Editing a minibinder against a Micrococcales N-acetyltransferase

The target was an N-acetyltransferase from Micrococcales.

Target sequence: MDSGRATSLSEYTTERLLLRRFTADDAPFVLAVHQHPDLVRFVPSCAQRTLGEAQEWIASVIETQTPGRGWWCVVTADGVPIGAVVLKPIPPSAGHDQQDIEIGWRQHPSFTGHGYITEAAAAILTEAFGSGLTRVVAVTDPENVRSQRVCQRLGMTHLGSTHRYYDQQLELFVATAD

Starting binder sequence: LSDEYKKDPNVQELMRQIAAETDQEERRRLMRLLFWYLFYHYGPDEAAAVGEDLIREHGEDPILMEAIRAAR

In silico complex, binder last:
């Protein structure tokens, strides 16, 4: 949390993890996560079938990221990608115009049960609030219990069901700066 | 060790690209893509075995060698 981190806002370190920006070499990880039934069931529009689609996704992520916003690849001390965290503007539903910032995540199923995504997301929230954000939202499918548990472990407040984002009915969680 | 990966179209395509590539740096990149693809879809043992074969056939890559060590 020194001045060098504030100017870069592109990498963070936690107790066990490195949060870094994606590179083209991460395509196998991106594909593995985005073709897994656990994700496709809840976010079918994100499904990927080829390394090329994963590479296109990475190129888009790199093109649109800014300091302190976009996607981070979550990597263990051994250098193994295991998840991803995103902090970005959340699309409002049609007829809504609120400008909120969302946090979201992806987790490779082989690496669940270690608290990695909670640890990574907590670090991103801490940095976001330290840089001036006052409010971050998360939205989840009502049946996505795993993601809802991550929200709870992050200390986010469950505000119930909403249709304000993504043109979908989703469970809304909020974190606020103290 | 399972050989199921040999039927995977993504593996077959990467193997073909690696065999055809003449630029050594690009070939190394493709070898690393194949290694990590195998790691996530088939497991660390399959990935390490193929990665070692690729190094034996196409030459050393410090980045791939470290990935193989990390997978074990």
């Amino acid at each position: 949390m020194d001045s060098g981190r504030a100017t870069s806002l592109s990498e963070y370190t936690t107790e066990r993890l490195l949060l870094r920006r994606f590179t083209a070499d991460d395509a196998p990880f991106v594909l593995a996560v985005h073709q897994h039934p656990d994700l496709v069931r809840f976010v079918p529009s994100c499904a990927q079938r080829t390394l090329g689609e994963a590479q296109e996704w990475i190129a888009s992520v790199i093109e649109t990221q800014t300091p302190g916003r976009g996607w981070w690849c979550v990597v263990t001390a051994d250098g193994v990608p295991i998840g991803a965290v995103v902090l970005k503007p959340i699309p409002p539903s049609a007829g809504h115009d609120q400008q909120d910032i969302e946090i979201g995540w992806r987790q490779h199923p082989s690496f669940t049960g270690h608290g990695y995504i909670t640890e990574a997301a907590a670090a991103i929230l801490t940095e976001a609030f330290g840089s001036g954000l006052t409010r971050v939202v998360a939205v989840t499918d009502p049946e996505n219990v795993r993601s809802q548990r991550v929200c709870q472990r992050l200390g986010m407040t469950h505000l119930g069901s909403t249709h304000r984002y993504y043109d979908q009915q989703l469970e809304l969680f909020v974190a606020t700066a103290d | 060790l399972s050989d199921e990966y040999k039927k995977d179209p993504n593996v077959q395509e990467l193997m073909r690209q690696i065999a055809a590539e003449t630029d050594q740096e690009e070939r190394r990149r493709l070898m690393r893509l194949l290694f990590w693809y195998l790691f996530y879809h088939y497991g660390p043992d399959e990935a390490a075995a193929v990665g070692e074969d690729l190094i034996r056939e196409h030459g050393e890559d410090p980045i791939l060698m470290e990935a193989i060590r990390a997978a074990r």

All structures and effects on binding described here were computer predictions, not laboratory measurements.

The first mutant was L14I+R29K. The binder's Leu14, in helix 1, rested against target Leu51, while its Arg29, in helix 2, grazed target Asp25 and Gln55. The thing to know about this pair is that it greatly weakened the predicted interaction. The mutant could not be placed reliably on the target, so no contacts were available to explain why two conservative edits cost so much.

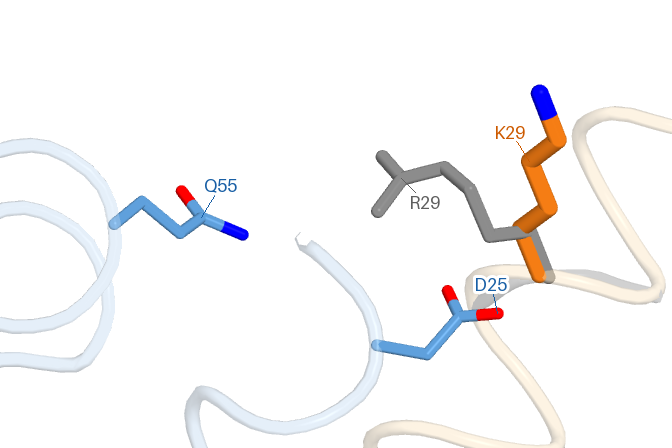
R29K is shown on the earlier design's pose near target Asp25 and Gln55, with the old side chain gray, the new one orange and target residues blue. In every panel, a dashed line is a polar contact in that particular model; a bond that most other predictions lack is treated as absent in the text.

A67L+A70R changed helix 4, where Ala67 had no consistent target contact and Ala70 brushed target Asp78. The model expected binding to rise. Leu67 stayed out of contact and Arg70 only skimmed Asp78, but binder Asn10 gained a hydrogen bond to the backbone of target Arg49, and binder Arg29 formed a salt bridge with target Asp25. A positive charge near Asp78 may have helped, though the new bonds lay elsewhere. This mutant became the template, the design on which further edits were made.

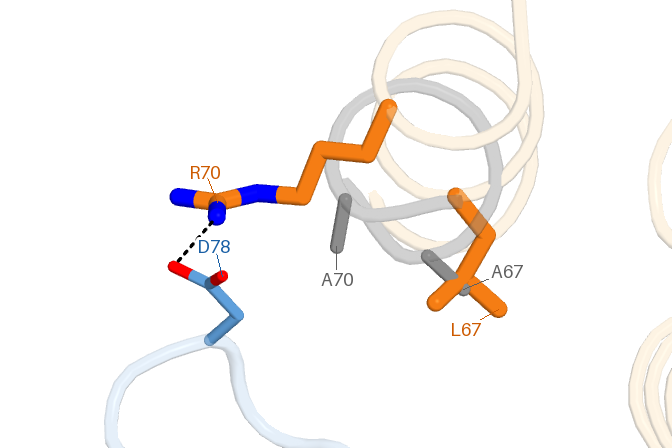
A67L+A70R is shown with target Asp78.

R29H+F39L altered two helix 2 residues: Arg29, now paired with target Asp25, and Phe39, which lay against target Val80 and Phe111. Binding was predicted to be far weaker than the template's. His29 kept a hydrogen bond to Asp25, but Leu39 made no lasting contact. The smaller side chain probably could not reach the hydrophobic patch that the ring had covered.

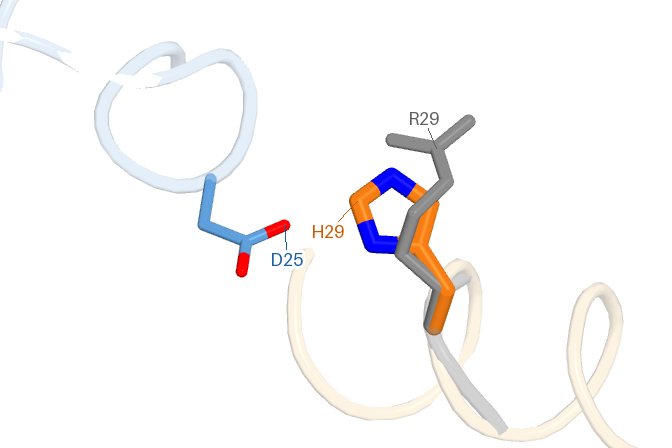
R29H is shown with target Asp25.

R29A+L33E replaced the same arginine along with Leu33, a helix 2 residue touching target Asp25 and Pro28. Together the edits sharply weakened the modelled interaction, and no dependable binding position emerged. Removing a positive charge and adding a negative one near Asp25 could have turned attraction into repulsion.

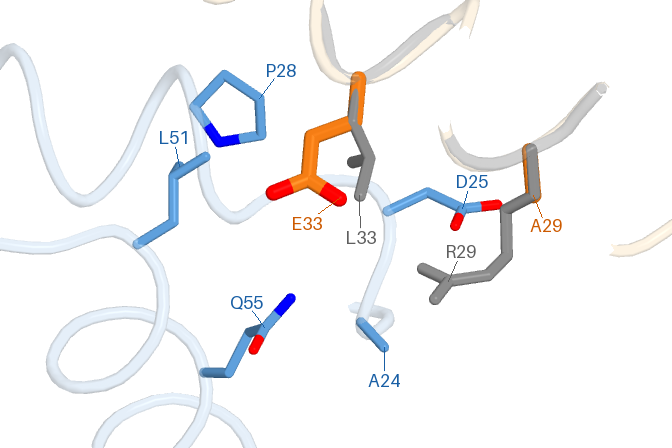
L33E+R29A is laid onto the earlier design's pose beside target Ala24, Asp25, Pro28, Leu51 and Gln55.

L33M+H41F combined another edit at Leu33 with one at His41, further along helix 2, which touched target Ala32 and hydrogen-bonded to target Gln35. The model expected binding to strengthen. Met33 kept Pro28, and Phe41 gave up the hydrogen bond but settled against target Leu31 and Ala32. Binder Arg70 drew against target Asp78, while binder Asn10 lost its backbone bond. Covering nonpolar surface with a nonpolar ring plausibly helped, although neither edit was tested alone. Both entered the template.

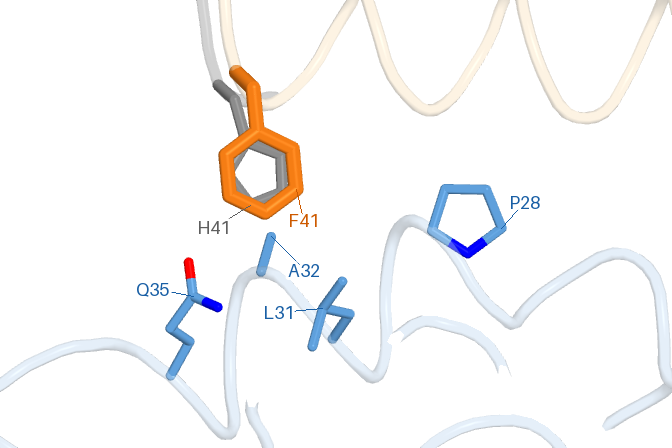
H41F is shown with target Pro28, Leu31, Ala32 and Gln35.

Y37W+R70Q changed helix 2's Tyr37, which contacted target Pro28 and Leu51, and Arg70, which leaned on target Asp78 and hydrogen-bonded to its backbone. Expected binding was much weaker than the template's. Trp37 kept both partners and added Leu31, while Gln70 touched Asp78 without the bond. The lost bond and charge, or awkward bulk at position 37, may have been responsible. Touching more residues did not ensure a better fit.

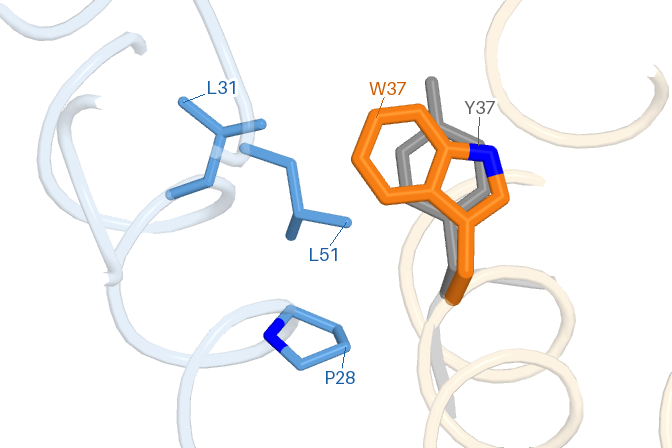
Y37W is shown with target Pro28, Leu31 and Leu51.

M33E+F41K put charges in place of Met33, on target Pro28, and Phe41, on target Leu31 and Ala32. This greatly weakened the predicted interaction. Glu33 still met Pro28, but Lys41 only grazed target Gln35. The binder's Trp36, Tyr37 and Phe39 each lost a contact too, suggesting that these charges unsettled the hydrophobic face of helix 2.

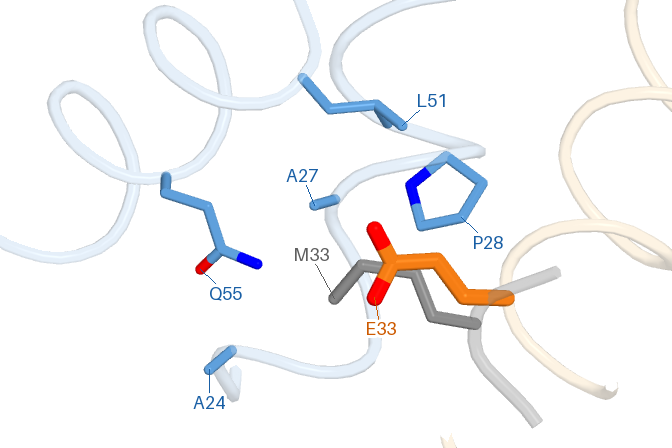
M33E is shown with target Ala24, Ala27, Pro28, Leu51 and Gln55.

W36L+R70N edited Trp36, which reached from helix 2 to target Pro28, Val80 and Pro81, and Arg70 beside target Asp78. The model expected binding to fall. Asn70 preserved both the contact and the backbone bond, though not the charge, whereas Leu36 retained only Pro28. Leucine was probably too small to span the target's helix and the neighboring loop.

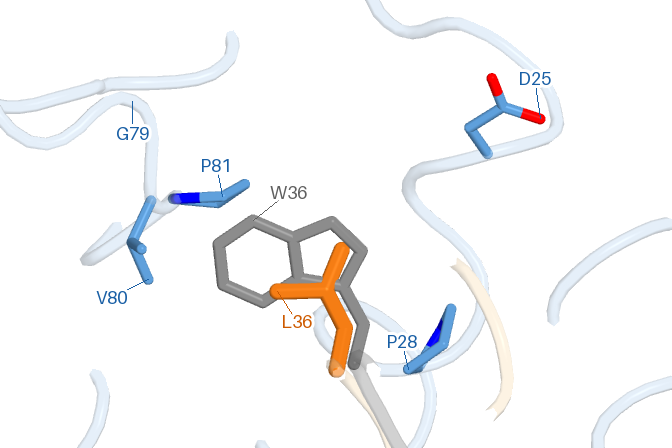
W36L is shown with target Asp25, Pro28, Gly79, Val80 and Pro81.

N10K+R70E changed helix 1's Asn10, in slight contact with target Leu31, Arg49 and Leu51, and reversed the charge of Arg70 at target Asp78. Predicted binding was weaker than the template's. Lys10 made only glancing contacts, Glu70 sat close to Asp78, and binder Arg29 lost its salt bridge. Repulsion between the two acids was a likely contributor.

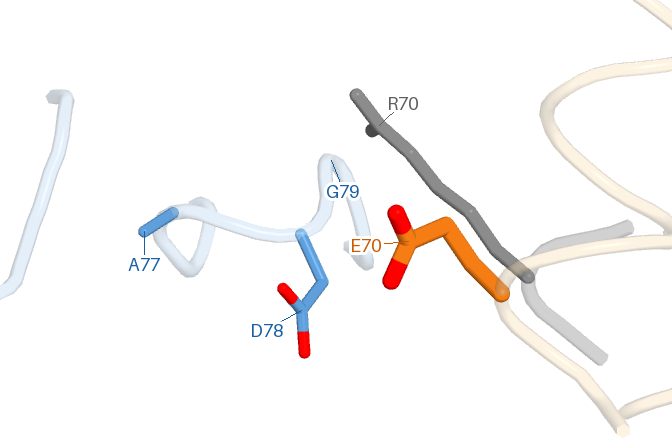
R70E is shown with target Ala77, Asp78 and Gly79.

W36R+F41K replaced two rings, Trp36 over target Pro28, Val80 and Pro81, and Phe41 over target Leu31 and Ala32. The pair severely weakened the computed interaction. Arg36 held only Pro28, and Lys41 turned to hydrogen-bond with target Gln35. Binder Asn10 gained two backbone bonds, but the new polar contacts apparently could not repay the lost hydrophobic ones or the Arg29 salt bridge, which also disappeared.

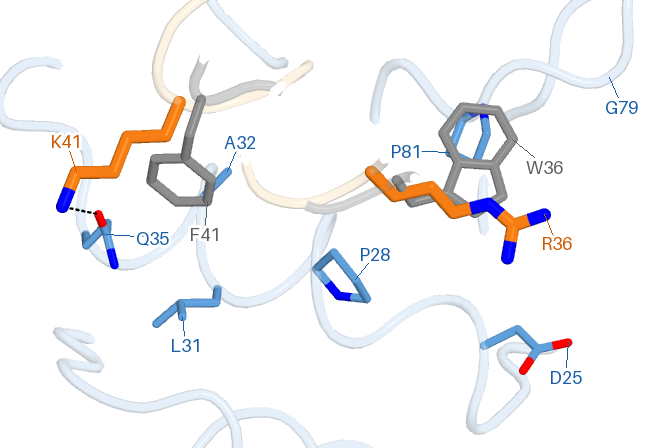
W36R+F41K is shown with target residues including Pro28, Leu31, Ala32, Gln35 and Pro81.

R29H+Y40F changed Arg29, paired with target Asp25, and helix 2's Tyr40, which nestled among target Pro28, Phe29, Ala32 and His108 and hydrogen-bonded to the backbone of Pro81. The model expected binding to hold, and the template stayed. His29 touched Ala24 and bonded to Asp25, while Phe40 filled much the same site without a hydroxyl. The ring therefore seemed more important than its hydrogen bond. Tolerance of His29 here also pointed toward F39L as the costly edit in R29H+F39L.

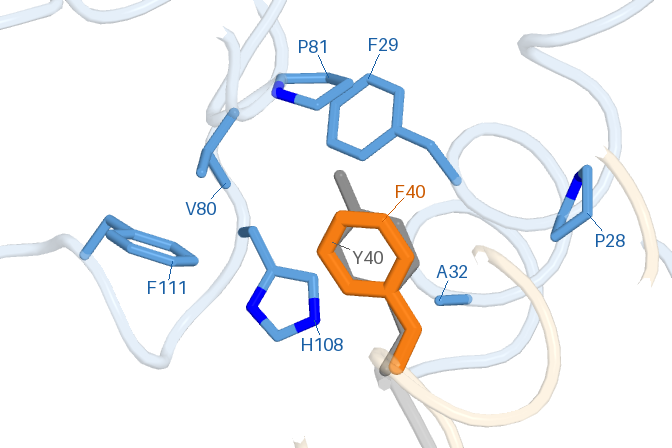
Y40F is shown with target residues including Phe29, Ala32, Pro81 and His108.

M33R+F41M revisited Met33, on target Pro28, and Phe41, on target Leu31 and Ala32. Predicted binding was on par with the template's, and neither edit was kept. Arg33 touched Pro28 and Leu51, and Met41 retained Ala32. Arginine's long stem may have stood in for methionine, with a charge better suited than glutamate's to the nearby target Asp25, while position 41 remained nonpolar.

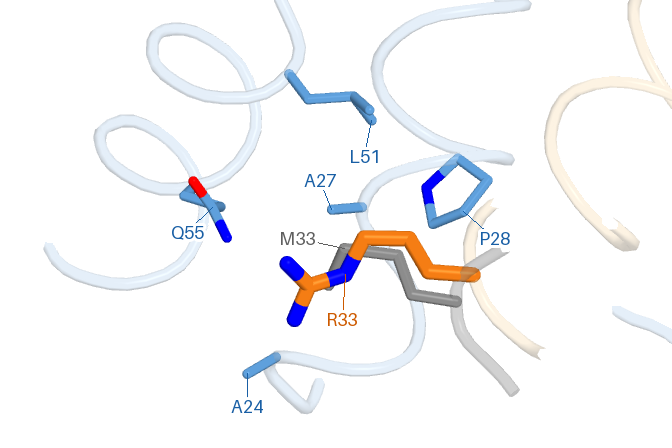
M33R is shown with target Ala24, Ala27, Pro28, Leu51 and Gln55.

R29M+F41Y removed the charge facing target Asp25 and added a hydroxyl to the ring on target Leu31 and Ala32. This weakened the modelled interaction. Met29 scarcely reached Asp25, although binder Arg32 took over the salt bridge. Tyr41 hydrogen-bonded to target Gln35 and the Ala32 backbone but left Leu31. The new bonds may not have offset the cost of burying a polar group, or the looser contact at position 29.

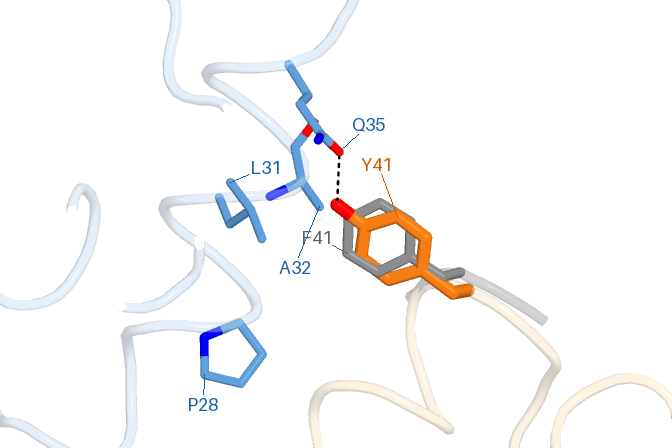
F41Y is shown with target Pro28, Leu31, Ala32 and Gln35.

R29F+F39I replaced Arg29, the partner of target Asp25, and Phe39, which covered target Val80 and Phe111. The model expected binding to fall steeply. Phe29 of the binder lay against Ala24 and Asp25 with no charge to offer, and Ile39 lost its hold on the target. As with leucine, an aliphatic side chain seemed unable to do the ring's job.

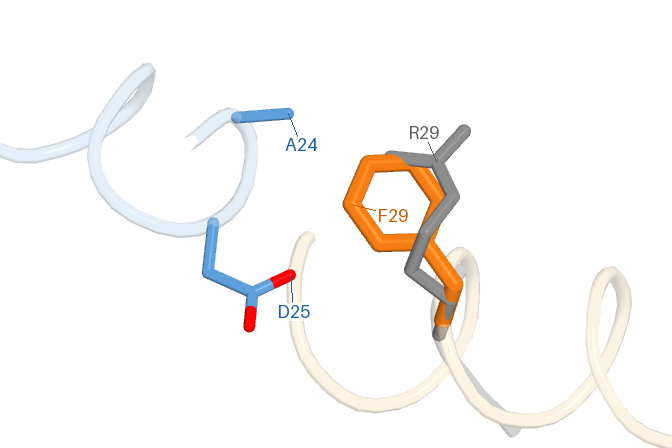
R29F is shown with target Ala24 and Asp25.

F39T+F41I exchanged both helix 2 phenylalanines, one on target Val80 and Phe111 and the other on target Leu31 and Ala32, for beta-branched residues. Expected binding was weaker than the template's. Thr39 had no stable contact, and Ile41 shifted to Ala32 and Gln35. Short reach again seemed to matter, though new backbone bonds from binder Asn10 may have softened the loss.

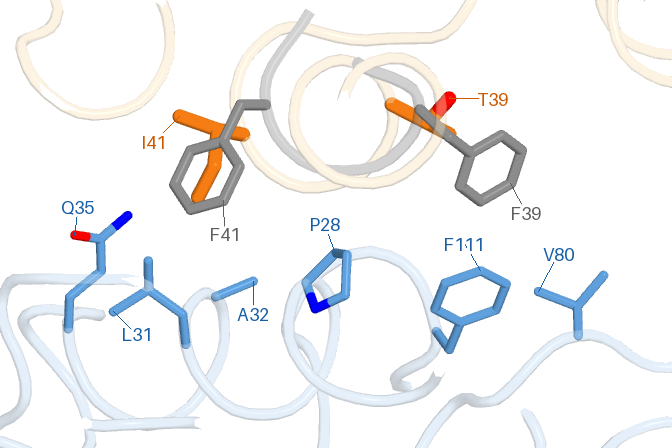
F39T+F41I is shown with target Pro28, Leu31, Ala32, Gln35, Val80 and Phe111.

N10Q+L14I edited helix 1, where Asn10 brushed target Leu31, Arg49 and Leu51 and Leu14 rested on Leu51. The pair left the predicted interaction about the same and was not adopted. The longer Gln10 touched Thr50 and bonded to the backbones of Arg49 and Leu51, while Ile14 kept Leu51. Isoleucine was thus tolerated in this setting, and the extra bonds brought no clear net gain.

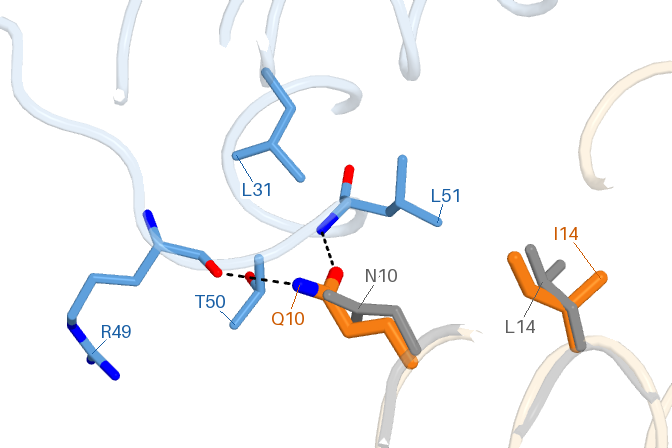
N10Q+L14I is shown with target Leu31, Arg49, Thr50 and Leu51.

N10E+E46T changed the lightly engaged Asn10 and helix 3's Glu46, which had no regular target contact. The model expected binding to rise. Glu10 lay against target Thr50 and Leu51 and hydrogen-bonded to the Leu51 backbone, while Thr46 remained out of contact. A carboxylate on a longer stem plausibly suited that backbone NH, though an indirect effect of E46T could not be excluded. This mutant became the template.

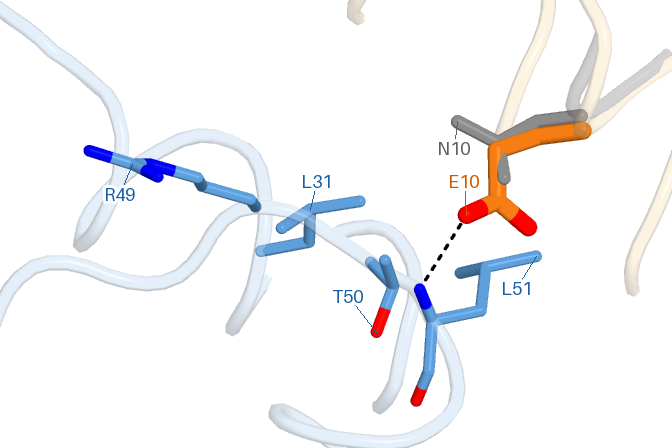
N10E is shown with target Leu31, Arg49, Thr50 and Leu51.

E10D+W36F shortened Glu10, at target Thr50 and Leu51, and shrank Trp36, at target Pro28, Val80 and Pro81. Binding was predicted to be weaker than the template's. Asp10 lost Thr50 and the backbone bond, Phe36 lost Val80, and binder Arg70 traded its backbone bond for a salt bridge with target Asp78. Both replacements kept their chemical character, so reduced reach was the likely problem.

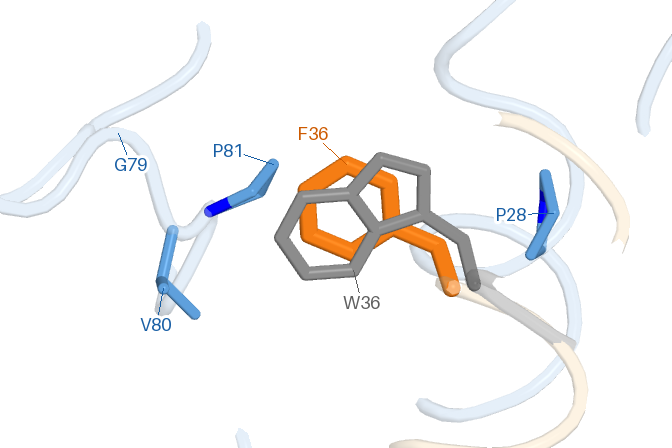
W36F is shown with target Pro28, Gly79, Val80 and Pro81.

The best design overall carried N10E+L33M+H41F+E46T+A67L+A70R. It was predicted to bind far better than the starting design, with a confidently modelled interface.

Final binder sequence: LSDEYKKDPEVQELMRQIAAETDQEERRRLMRMLFWYLFYFYGPDTAAAVGEDLIREHGEDPILMELIRRAR

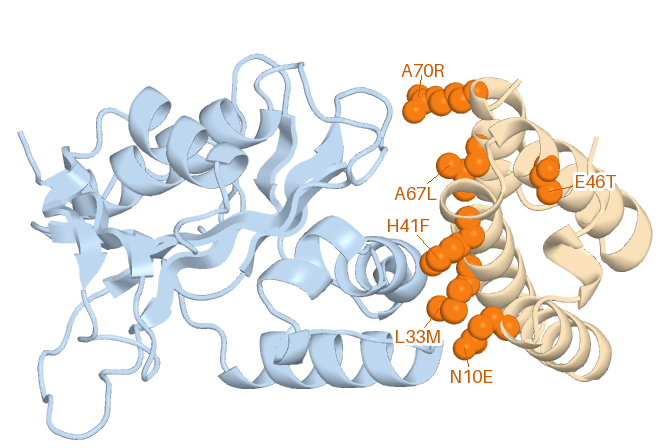
The final complex is shown with the target pale blue, the binder pale orange and side chains that differ from the start as orange spheres.

Because edits came in pairs, preferences at single positions remained inferences. Above all, the predictions favored an aromatic face on binder helix 2: Trp36 spanning target Pro28, Val80 and Pro81; Tyr37 on Pro28 and Leu51; Phe39 on Val80 and Phe111; tyrosine or phenylalanine at position 40 among Phe29, Ala32 and His108; and Phe41 on Leu31 and Ala32. Methionine was tolerated at position 41, and position 33 suited a long side chain, methionine or arginine, over target Pro28.

Around that core, they favored binder Glu10 reaching the target's Leu51 backbone, an aliphatic residue at position 14 against Leu51, arginine or histidine at position 29 facing Asp25, and Arg70 beside Asp78. They disfavored mutants with smaller side chains at binder positions 36 or 39, tryptophan at 37, lysine at 41, or acids at 33 or 70, near the target's aspartates. New hydrogen bonds generally did not make up for lost hydrophobic contact.